Engineer: The target is a JAB domain-containing protein from Methanobacteriales: MGLIERILDFMGVKPVRRVLIDSDVIEEALEIARRSHPHEFVALLEGKQEGDALHITGLIFLPSRTSDEGAVMDVLMLPPFTGTVGSVHSHPGPSNLPSGADMQFFSKNGLFHMIIAHPYTVETIAAYTRQGVPVGFEVV

The starting design is a 70-residue minibinder: SLFAPGLTGAEEREAVLLYRNLRQAFEQADRSGDPGVMRRFRRLFEELRREEPKYRRVFRRVYEEYLKPQ

Predicted complex (target, then binder):
Amino acid sequence: MGLIERILDFMGVKPVRRVLIDSDVIEEALEIARRSHPHEFVALLEGKQEGDALHITGLIFLPSRTSDEGAVMDVLMLPPFTGTVGSVHSHPGPSNLPSGADMQFFSKNGLFHMIIAHPYTVETIAAYTRQGVPVGFEVV
Amino acid sequence: SLFAPGLTGAEEREAVLLYRNLRQAFEQADRSGDPGVMRRFRRLFEELRREEPKYRRVFRRVYEEYLKPQ
Repeated sequence: MGLIERILDFMGVKPVRRVLIDSDVIEEALEIARRSHPHEFVALLEGKQEGDALHITGLIFLPSRTSDEGAVMDVLMLPPFTGTVGSVHSHPGPSNLPSGADMQFFSKNGLFHMIIAHPYTVETIAAYTRQGVPVGFEVV
Repeated sequence: SLFAPGLTGAEEREAVLLYRNLRQAFEQADRSGDPGVMRRFRRLFEELRREEPKYRRVFRRVYEEYLKPQ
């Protein structure tokens, strides 16, 4: 059981059978991916368990990897919602397949992960479990 | 800083997730009012801290903010 999954288990968060994503989350992620091109963007997925579904309702943008600790602190000070449940990032190329580094990250963190590939349309989104297995989602 | 020197980008993302989930778990245990639940949280916290030395700054911060005696 991964590090984050042990904490989720302590809190009684159950395994997810369905994923629902608010349409405004999808639209925002696509817009930011387009504006960031050719740079990758990375964000955390905020969500809550609703019955047997994980409902993704927001994005939290991570700062650049290099030393923007102020921006990381601002994210950390946001009120807890239901916890951060996964991640999304973009690829500047046409492939939405996870890299080796992505697979390692997925296996250790979160329940649900998305990759958005160029040209950043809904059709270029692929989603994955923590094991890197393709999984579906519903836009609501 | 939450990040020990030498973390990869993936590890920095994990550190942020770790901090947020530990805080949420503490708040849930605290809201329960059940000392047994809080003891289980403290045990889990100490286990994870020992297992993951690369995230020591995250655990230190959670400890200082929530767990040390006032």

Where do they meet?

Analyst: The binder's first two helices lie against a hydrophobic target helix bearing Leu3, Ile4, Ile7, Phe10 and Met11, with Arg6 alongside. The first also reaches target Leu44, Leu76 and Thr84. All structures and outcomes here are computed, not measured, and real binding may differ.

Engineer: What is the impact of mutating binder phenylalanine 41 to aspartate?

Analyst: Predicted binding strength falls sharply. Phe41, on helix 2, rests against target Phe10, and with aspartate no reliable pose emerges. A small, charged side chain probably cannot replace that aromatic packing. The starting design remains our baseline.

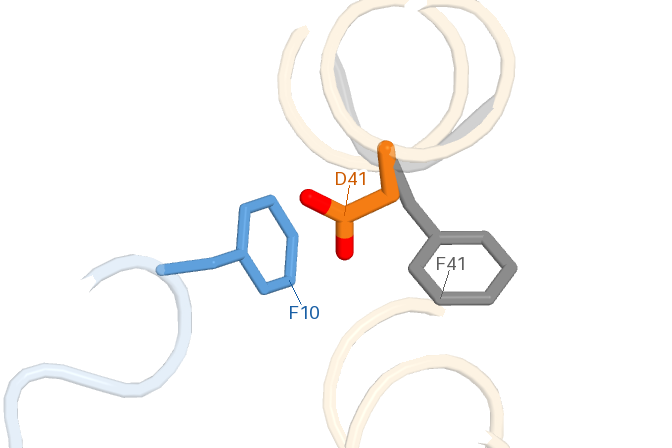
Phenylalanine 41 to aspartate, overlaid on the earlier pose beside target Phe10, with the old side chain gray, the new orange and the target blue. Each close-up shows one of several predicted models, with close polar atoms joined by dashes; the text counts only contacts that most of the models share.

Engineer: If glutamine 24 to arginine is the only difference, does binding stay the same?

Analyst: Yes, roughly, in the prediction. The pose shifts, but either side chain reaches from helix 1 to target Met11. Ties leave the baseline unchanged.

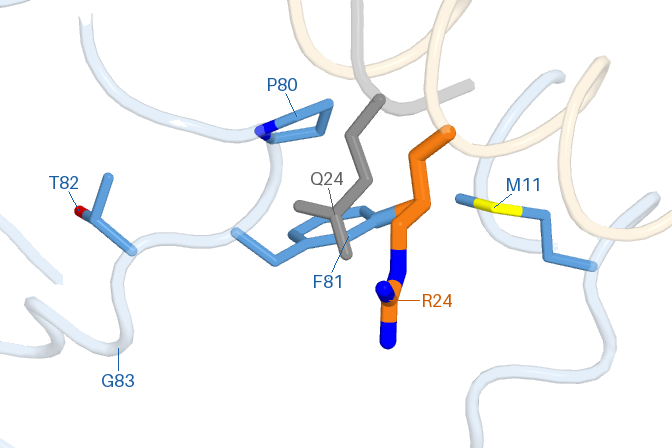
Glutamine 24 to arginine, with target Met11 and Pro80 through Gly83.

Engineer: What happens with serine 1 to lysine, arginine 13 to phenylalanine and asparagine 21 to tyrosine?

Analyst: Predicted binding hardly moves. Phe13 adds target Ala43 and Leu44, while Tyr21 adds packing and hydrogen bonds to the target backbone at Thr84 and Val85. Lys1 touches target Glu69 without the former hydrogen bond. The extra contacts bring no evident benefit.

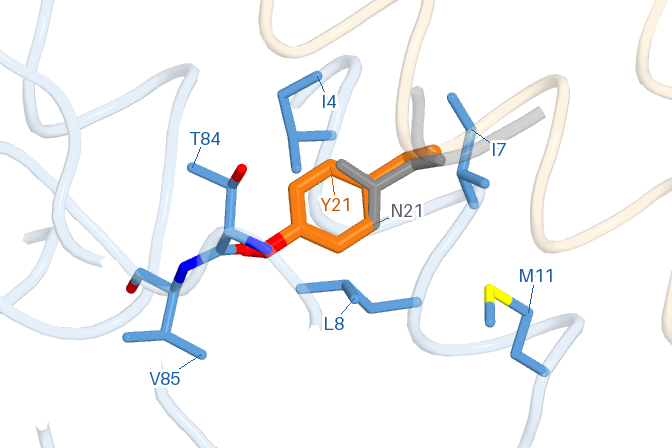
Asparagine 21 to tyrosine, with target Ile4, Ile7, Leu8, Thr84 and Val85.

Engineer: How do glutamate 12 to glutamine and phenylalanine 41 to tyrosine affect binding?

Analyst: It is expected to drop steeply, with no dependable pose. Glu12 only grazes target Arg65. Tyrosine's hydroxyl may be unwelcome beside target Phe10, though this round cannot separate the mutations.

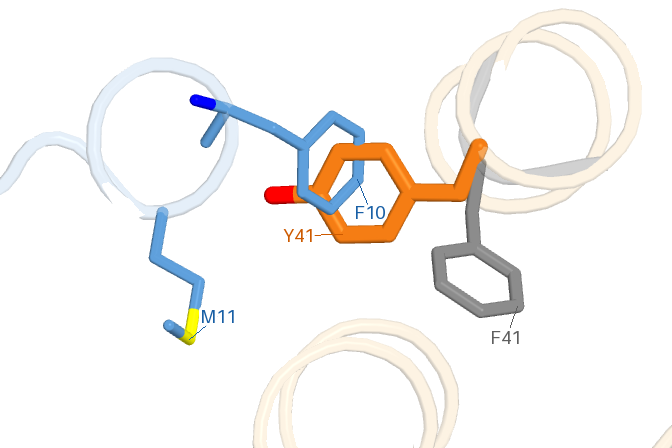
Phenylalanine 41 to tyrosine, overlaid on the earlier pose near target Phe10 and Met11.

Engineer: Would binding be the same with leucine 17 to aspartate and alanine 25 to glutamine?

Analyst: No, it is predicted to be far weaker, and the binder finds no convincing placement. In the baseline, Leu17 meets target Ile4 and Leu44, and Ala25 meets target Phe10 and Met11. Burying polar groups there is probably costly.

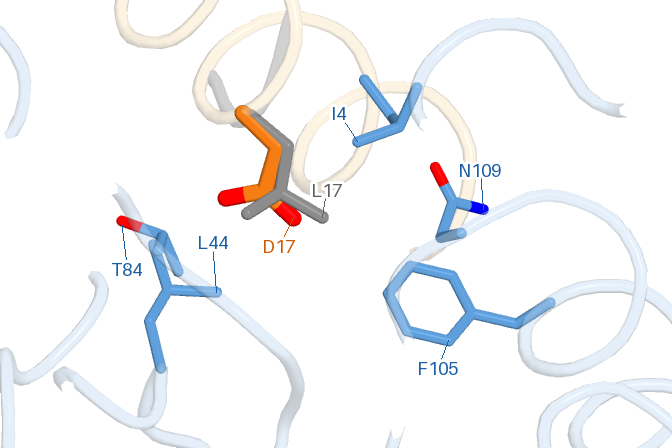
Leucine 17 to aspartate, overlaid on the earlier pose among target Ile4, Leu44, Thr84 and Asn109.

Engineer: What if we go with leucine 18 to alanine and asparagine 21 to leucine?

Analyst: Modelled binding improves, and both enter the baseline. Where Asn21 touches only target Ile7, Leu21 also reaches Ile4, Leu8 and Val133, plausibly a better match for that greasy surface. Ala18 keeps target Leu3 but gives up Ile4. The pose shifts too, bringing binder Arg20 against target Met103.

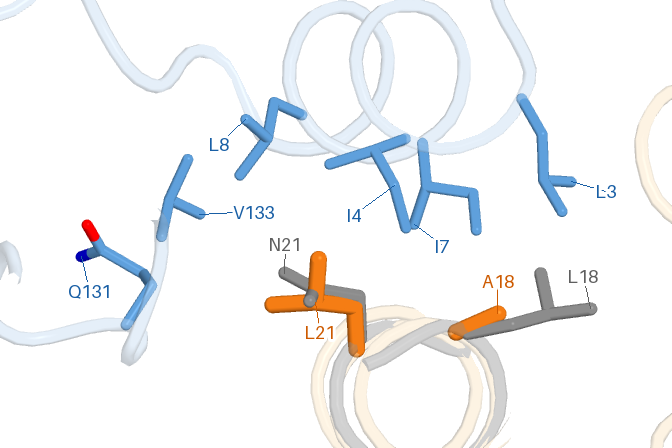
Asparagine 21 to leucine and leucine 18 to alanine, with the old binder overlaid on the new pose near target Leu3, Ile4, Ile7, Leu8 and Val133.

Engineer: What is the effect of alanine 25 to methionine with glutamine 28 to aspartate?

Analyst: Computed binding strength decreases. Met25 touches the same target residues as alanine, while Asp28 loses glutamine's packing and backbone hydrogen bond at target Met11. That loss or methionine's bulk could be responsible.

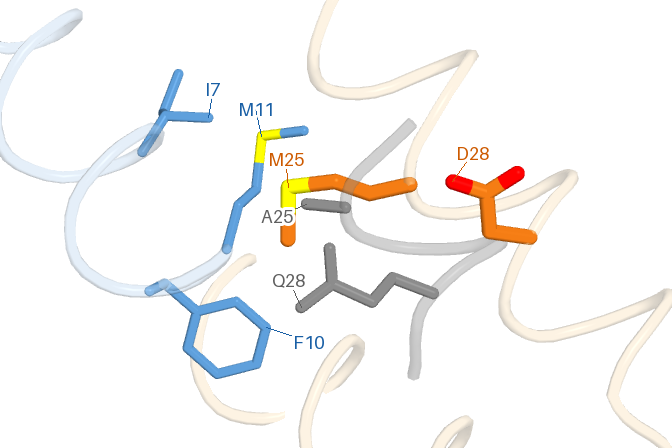
Alanine 25 to methionine and glutamine 28 to aspartate, with target Ile7, Phe10 and Met11.

Engineer: Does binding stay level with glutamate 12 to arginine, glutamate 52 to tyrosine and arginine 61 to histidine?

Analyst: Yes, about level, as modelled. Tyr52, in a loop, adds a hydrogen bond to the backbone of target Leu3. Binder positions 12 and 61 make no lasting contact either way.

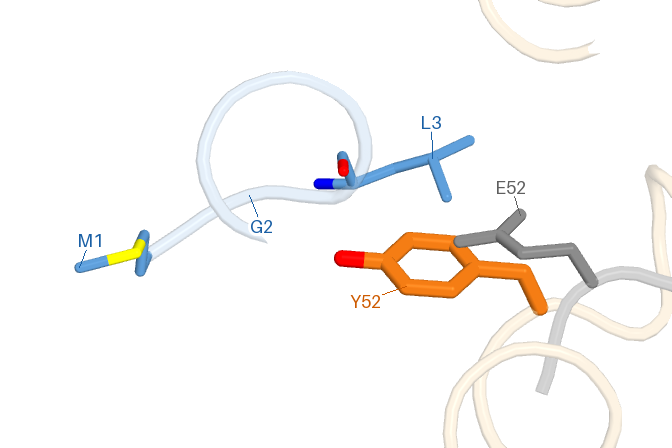
Glutamate 52 to tyrosine, with target Met1, Gly2 and Leu3.

Engineer: What happens with glutamate 14 to alanine and leucine 22 to phenylalanine?

Analyst: Little change is predicted. Ala14 gives up most packing against target Leu3 and Ile4, whereas Phe22 keeps target Ile7 and adds Leu3. Binder Leu48 loses target Ile7, so gains and losses may cancel.

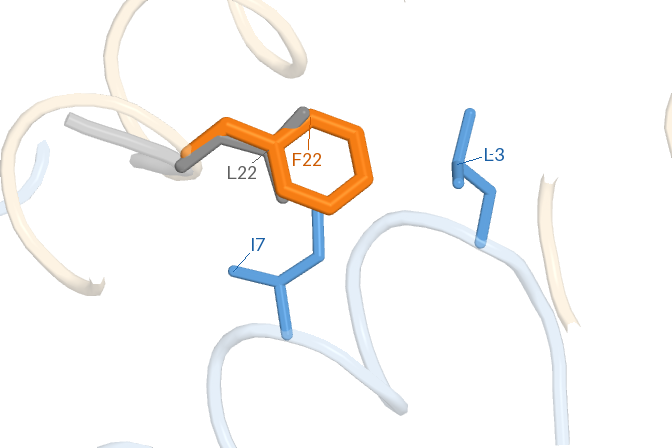
Leucine 22 to phenylalanine, with target Leu3 and Ile7.

Engineer: What is the impact of arginine 20 to tryptophan and glutamine 28 to histidine?

Analyst: Predicted binding strength increases, so both carry forward. Trp20 covers target Gly100 as well as Met103, and glycine plausibly leaves room for a broad ring. His28 trades the hydrogen bond to target Met11 for packing across Phe10 and Met11. Binder Gln24 also gains a hydrogen bond to the backbone of target Gln131. Either mutation could drive the gain.

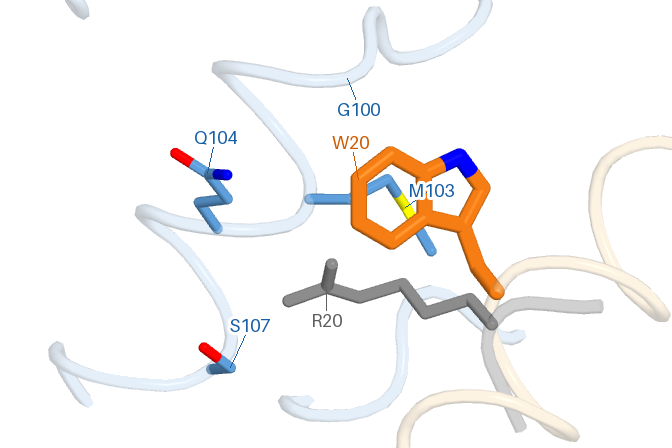
Arginine 20 to tryptophan, with target Gly100 and Met103.

Engineer: With arginine 13 to glutamine alone, would binding remain the same?

Analyst: Yes, it is expected to. Both side chains lean on target Leu97, suggesting that the charge is dispensable.

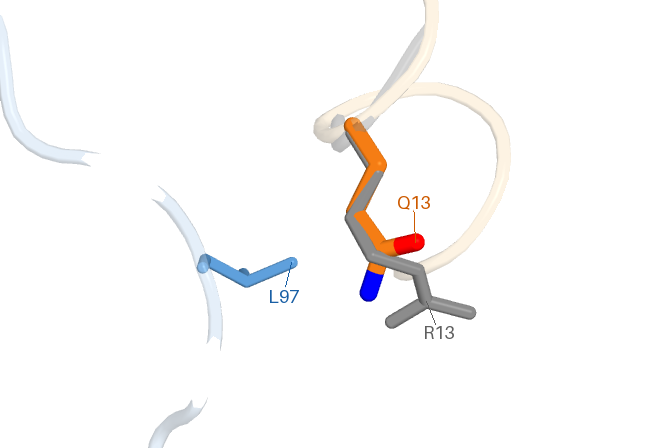
Arginine 13 to glutamine, with target Leu97.

Engineer: What if we take glutamate 12 to lysine and glutamate 52 to asparagine?

Analyst: Modelled binding is roughly unchanged. Position 12 stays off the target, and the shorter Asn52 merely brushes target Leu3, so glutamate's packing there seems unimportant.

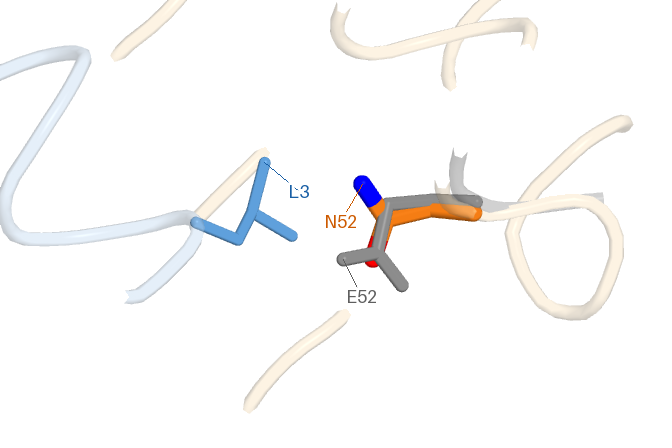
Glutamate 52 to asparagine, with target Leu3.

Engineer: What does combining arginine 13 to glutamine with glutamate 52 to asparagine do?

Analyst: Computed binding strength is essentially unaffected. Again Gln13 holds target Leu97 and Asn52 draws back from target Leu3. The baseline stands.

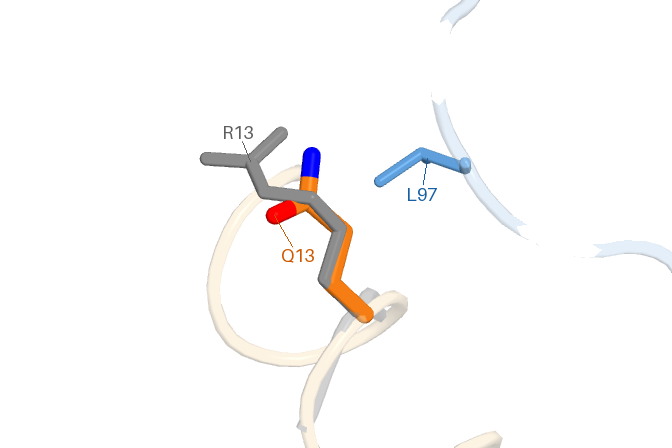
Arginine 13 to glutamine, beside target Leu97.

Engineer: Would binding stay the same with arginine 13 to glutamine, leucine 17 to serine and glutamate 52 to asparagine?

Analyst: No, it is predicted to increase, and all three join the baseline. Serine is the only difference from the previous round, so it tips the balance in this combination. It exchanges leucine's packing on target Ile4 and Val133 for contact with Pro134 and a hydrogen bond to the Gly132 backbone. Binder Gln13 now hydrogen bonds to target Tyr128, and binder Val16 meets target Leu97 and Pro98. The smaller residue may let helix 1 settle closer.

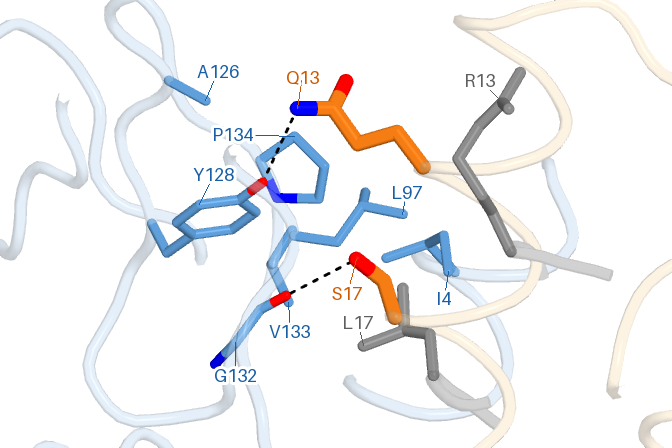
Leucine 17 to serine and arginine 13 to glutamine, with target Leu97, Tyr128, Gly132 and Pro134.

Engineer: What happens with glutamine 24 to asparagine and histidine 28 to tyrosine?

Analyst: Predicted binding gets much weaker. Asn24 loses the packing and hydrogen bond at target Gln131, probably because it is one carbon shorter. Tyr28 retains target Phe10 and Met11, though its size could also contribute.

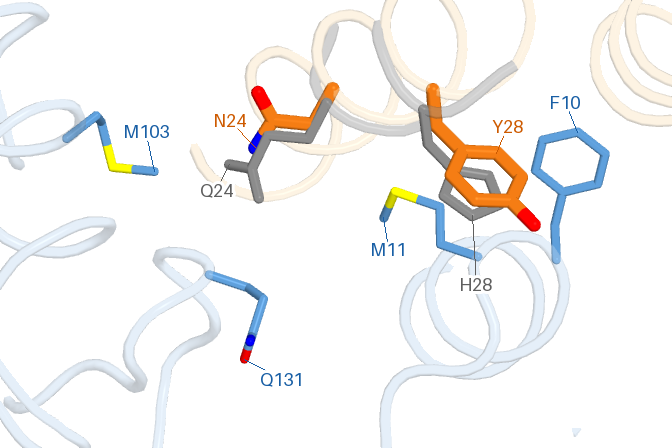
Glutamine 24 to asparagine and histidine 28 to tyrosine, with target Phe10, Met11 and Gln131.

Engineer: How do glutamate 12 to aspartate and leucine 22 to methionine affect binding?

Analyst: Its expected strength decreases. Asp12 loses a faint touch on target Leu97, and Met22 meets target Ile7 as leucine does. These contacts do not readily explain the decline.

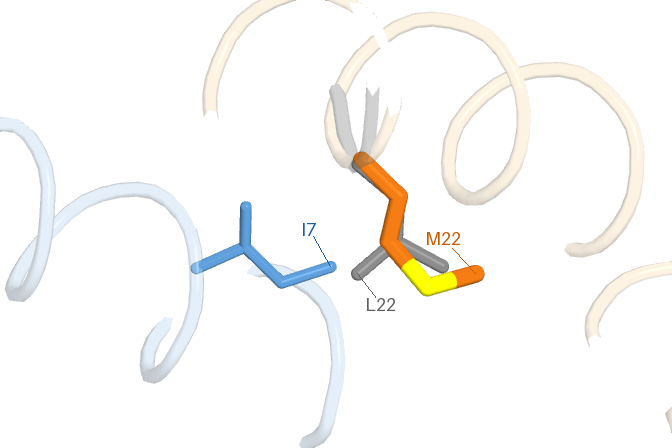
Leucine 22 to methionine, with target Ile7.

Engineer: Is binding the same with glutamate 12 to tryptophan and glutamate 47 to aspartate?

Analyst: No, a large decrease is predicted. The shorter Asp47, on helix 2, loses the salt bridge to target Arg6. Trp12 lies against target Leu97, while binder Val16 loses target Leu97 and Pro98, and binder Ser17 loses target Pro134. Both the broken ion pair and crowding may matter.

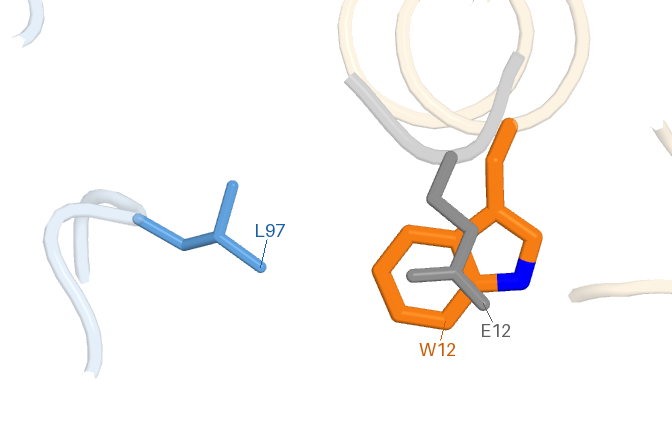
Glutamate 12 to tryptophan, with target Leu97.

Engineer: What if we choose asparagine 52 to leucine and phenylalanine 59 to leucine?

Analyst: Modelled binding weakens. Leu52 gains packing on target Leu3, but Leu59, on helix 3, loses its slight touch there. Binder His28, Ala29 and Leu44 each shed contact with the target helix. Phe59 may help support the binder's fold.

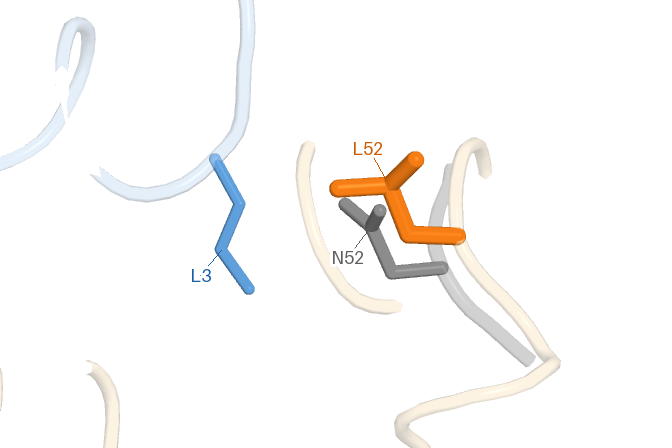
Asparagine 52 to leucine, with target Leu3.

Engineer: What is the impact of arginine 23 to lysine?

Analyst: Predicted binding strength increases, and the mutation is kept. Neither residue steadily contacts the target from this helix 1 position. Binder Trp20 gains a hydrogen bond to the backbone of target Pro98, so the effect may be indirect.

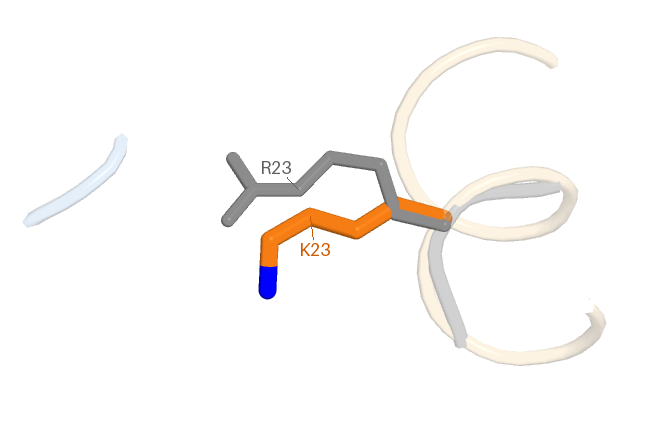
Arginine 23 to lysine, with no target residue near enough to draw.

Engineer: Which design is best overall?

Analyst: This latest baseline, predicted to bind far better than the start. It carries Gln13, Ser17, Ala18, Trp20, Leu21, Lys23, His28 and Asn52: SLFAPGLTGAEEQEAVSAYWLLKQAFEHADRSGDPGVMRRFRRLFEELRRENPKYRRVFRRVYEEYLKPQ

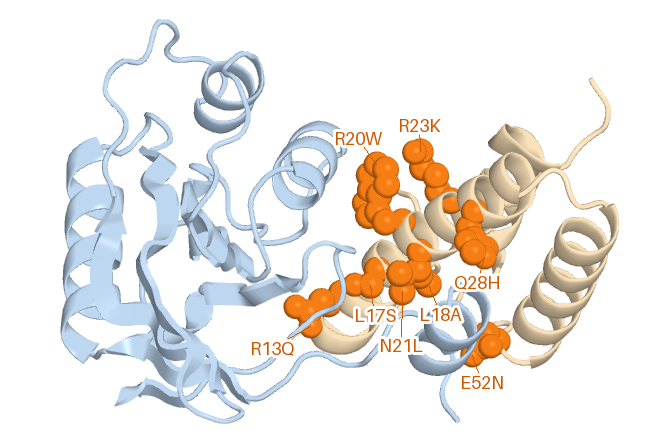
The final complex, with the target pale blue, the binder pale orange and side chains that differ from the start as orange spheres.

Engineer: What does this target want from a binder?

Analyst: The predictions favor hydrophobic cover for the target helix from Leu3 to Met11, using binder Leu21, Leu22, Phe41 and Leu48, with small alanines at 18 and 25 and histidine at 28. Binder glutamates 47 and 51 supply the reach and charge for target Arg6. Toward the target's loops, they favor a broad ring at binder position 20, a small hydrogen-bonding residue at 17, and glutamines at 13 and 24.

They disfavor aspartate at 41. Judging from paired mutations, and so less certainly, they also disfavor tyrosine at 41, shorter side chains at 24 or 47, larger ones at 25, and aspartate or tyrosine at 28.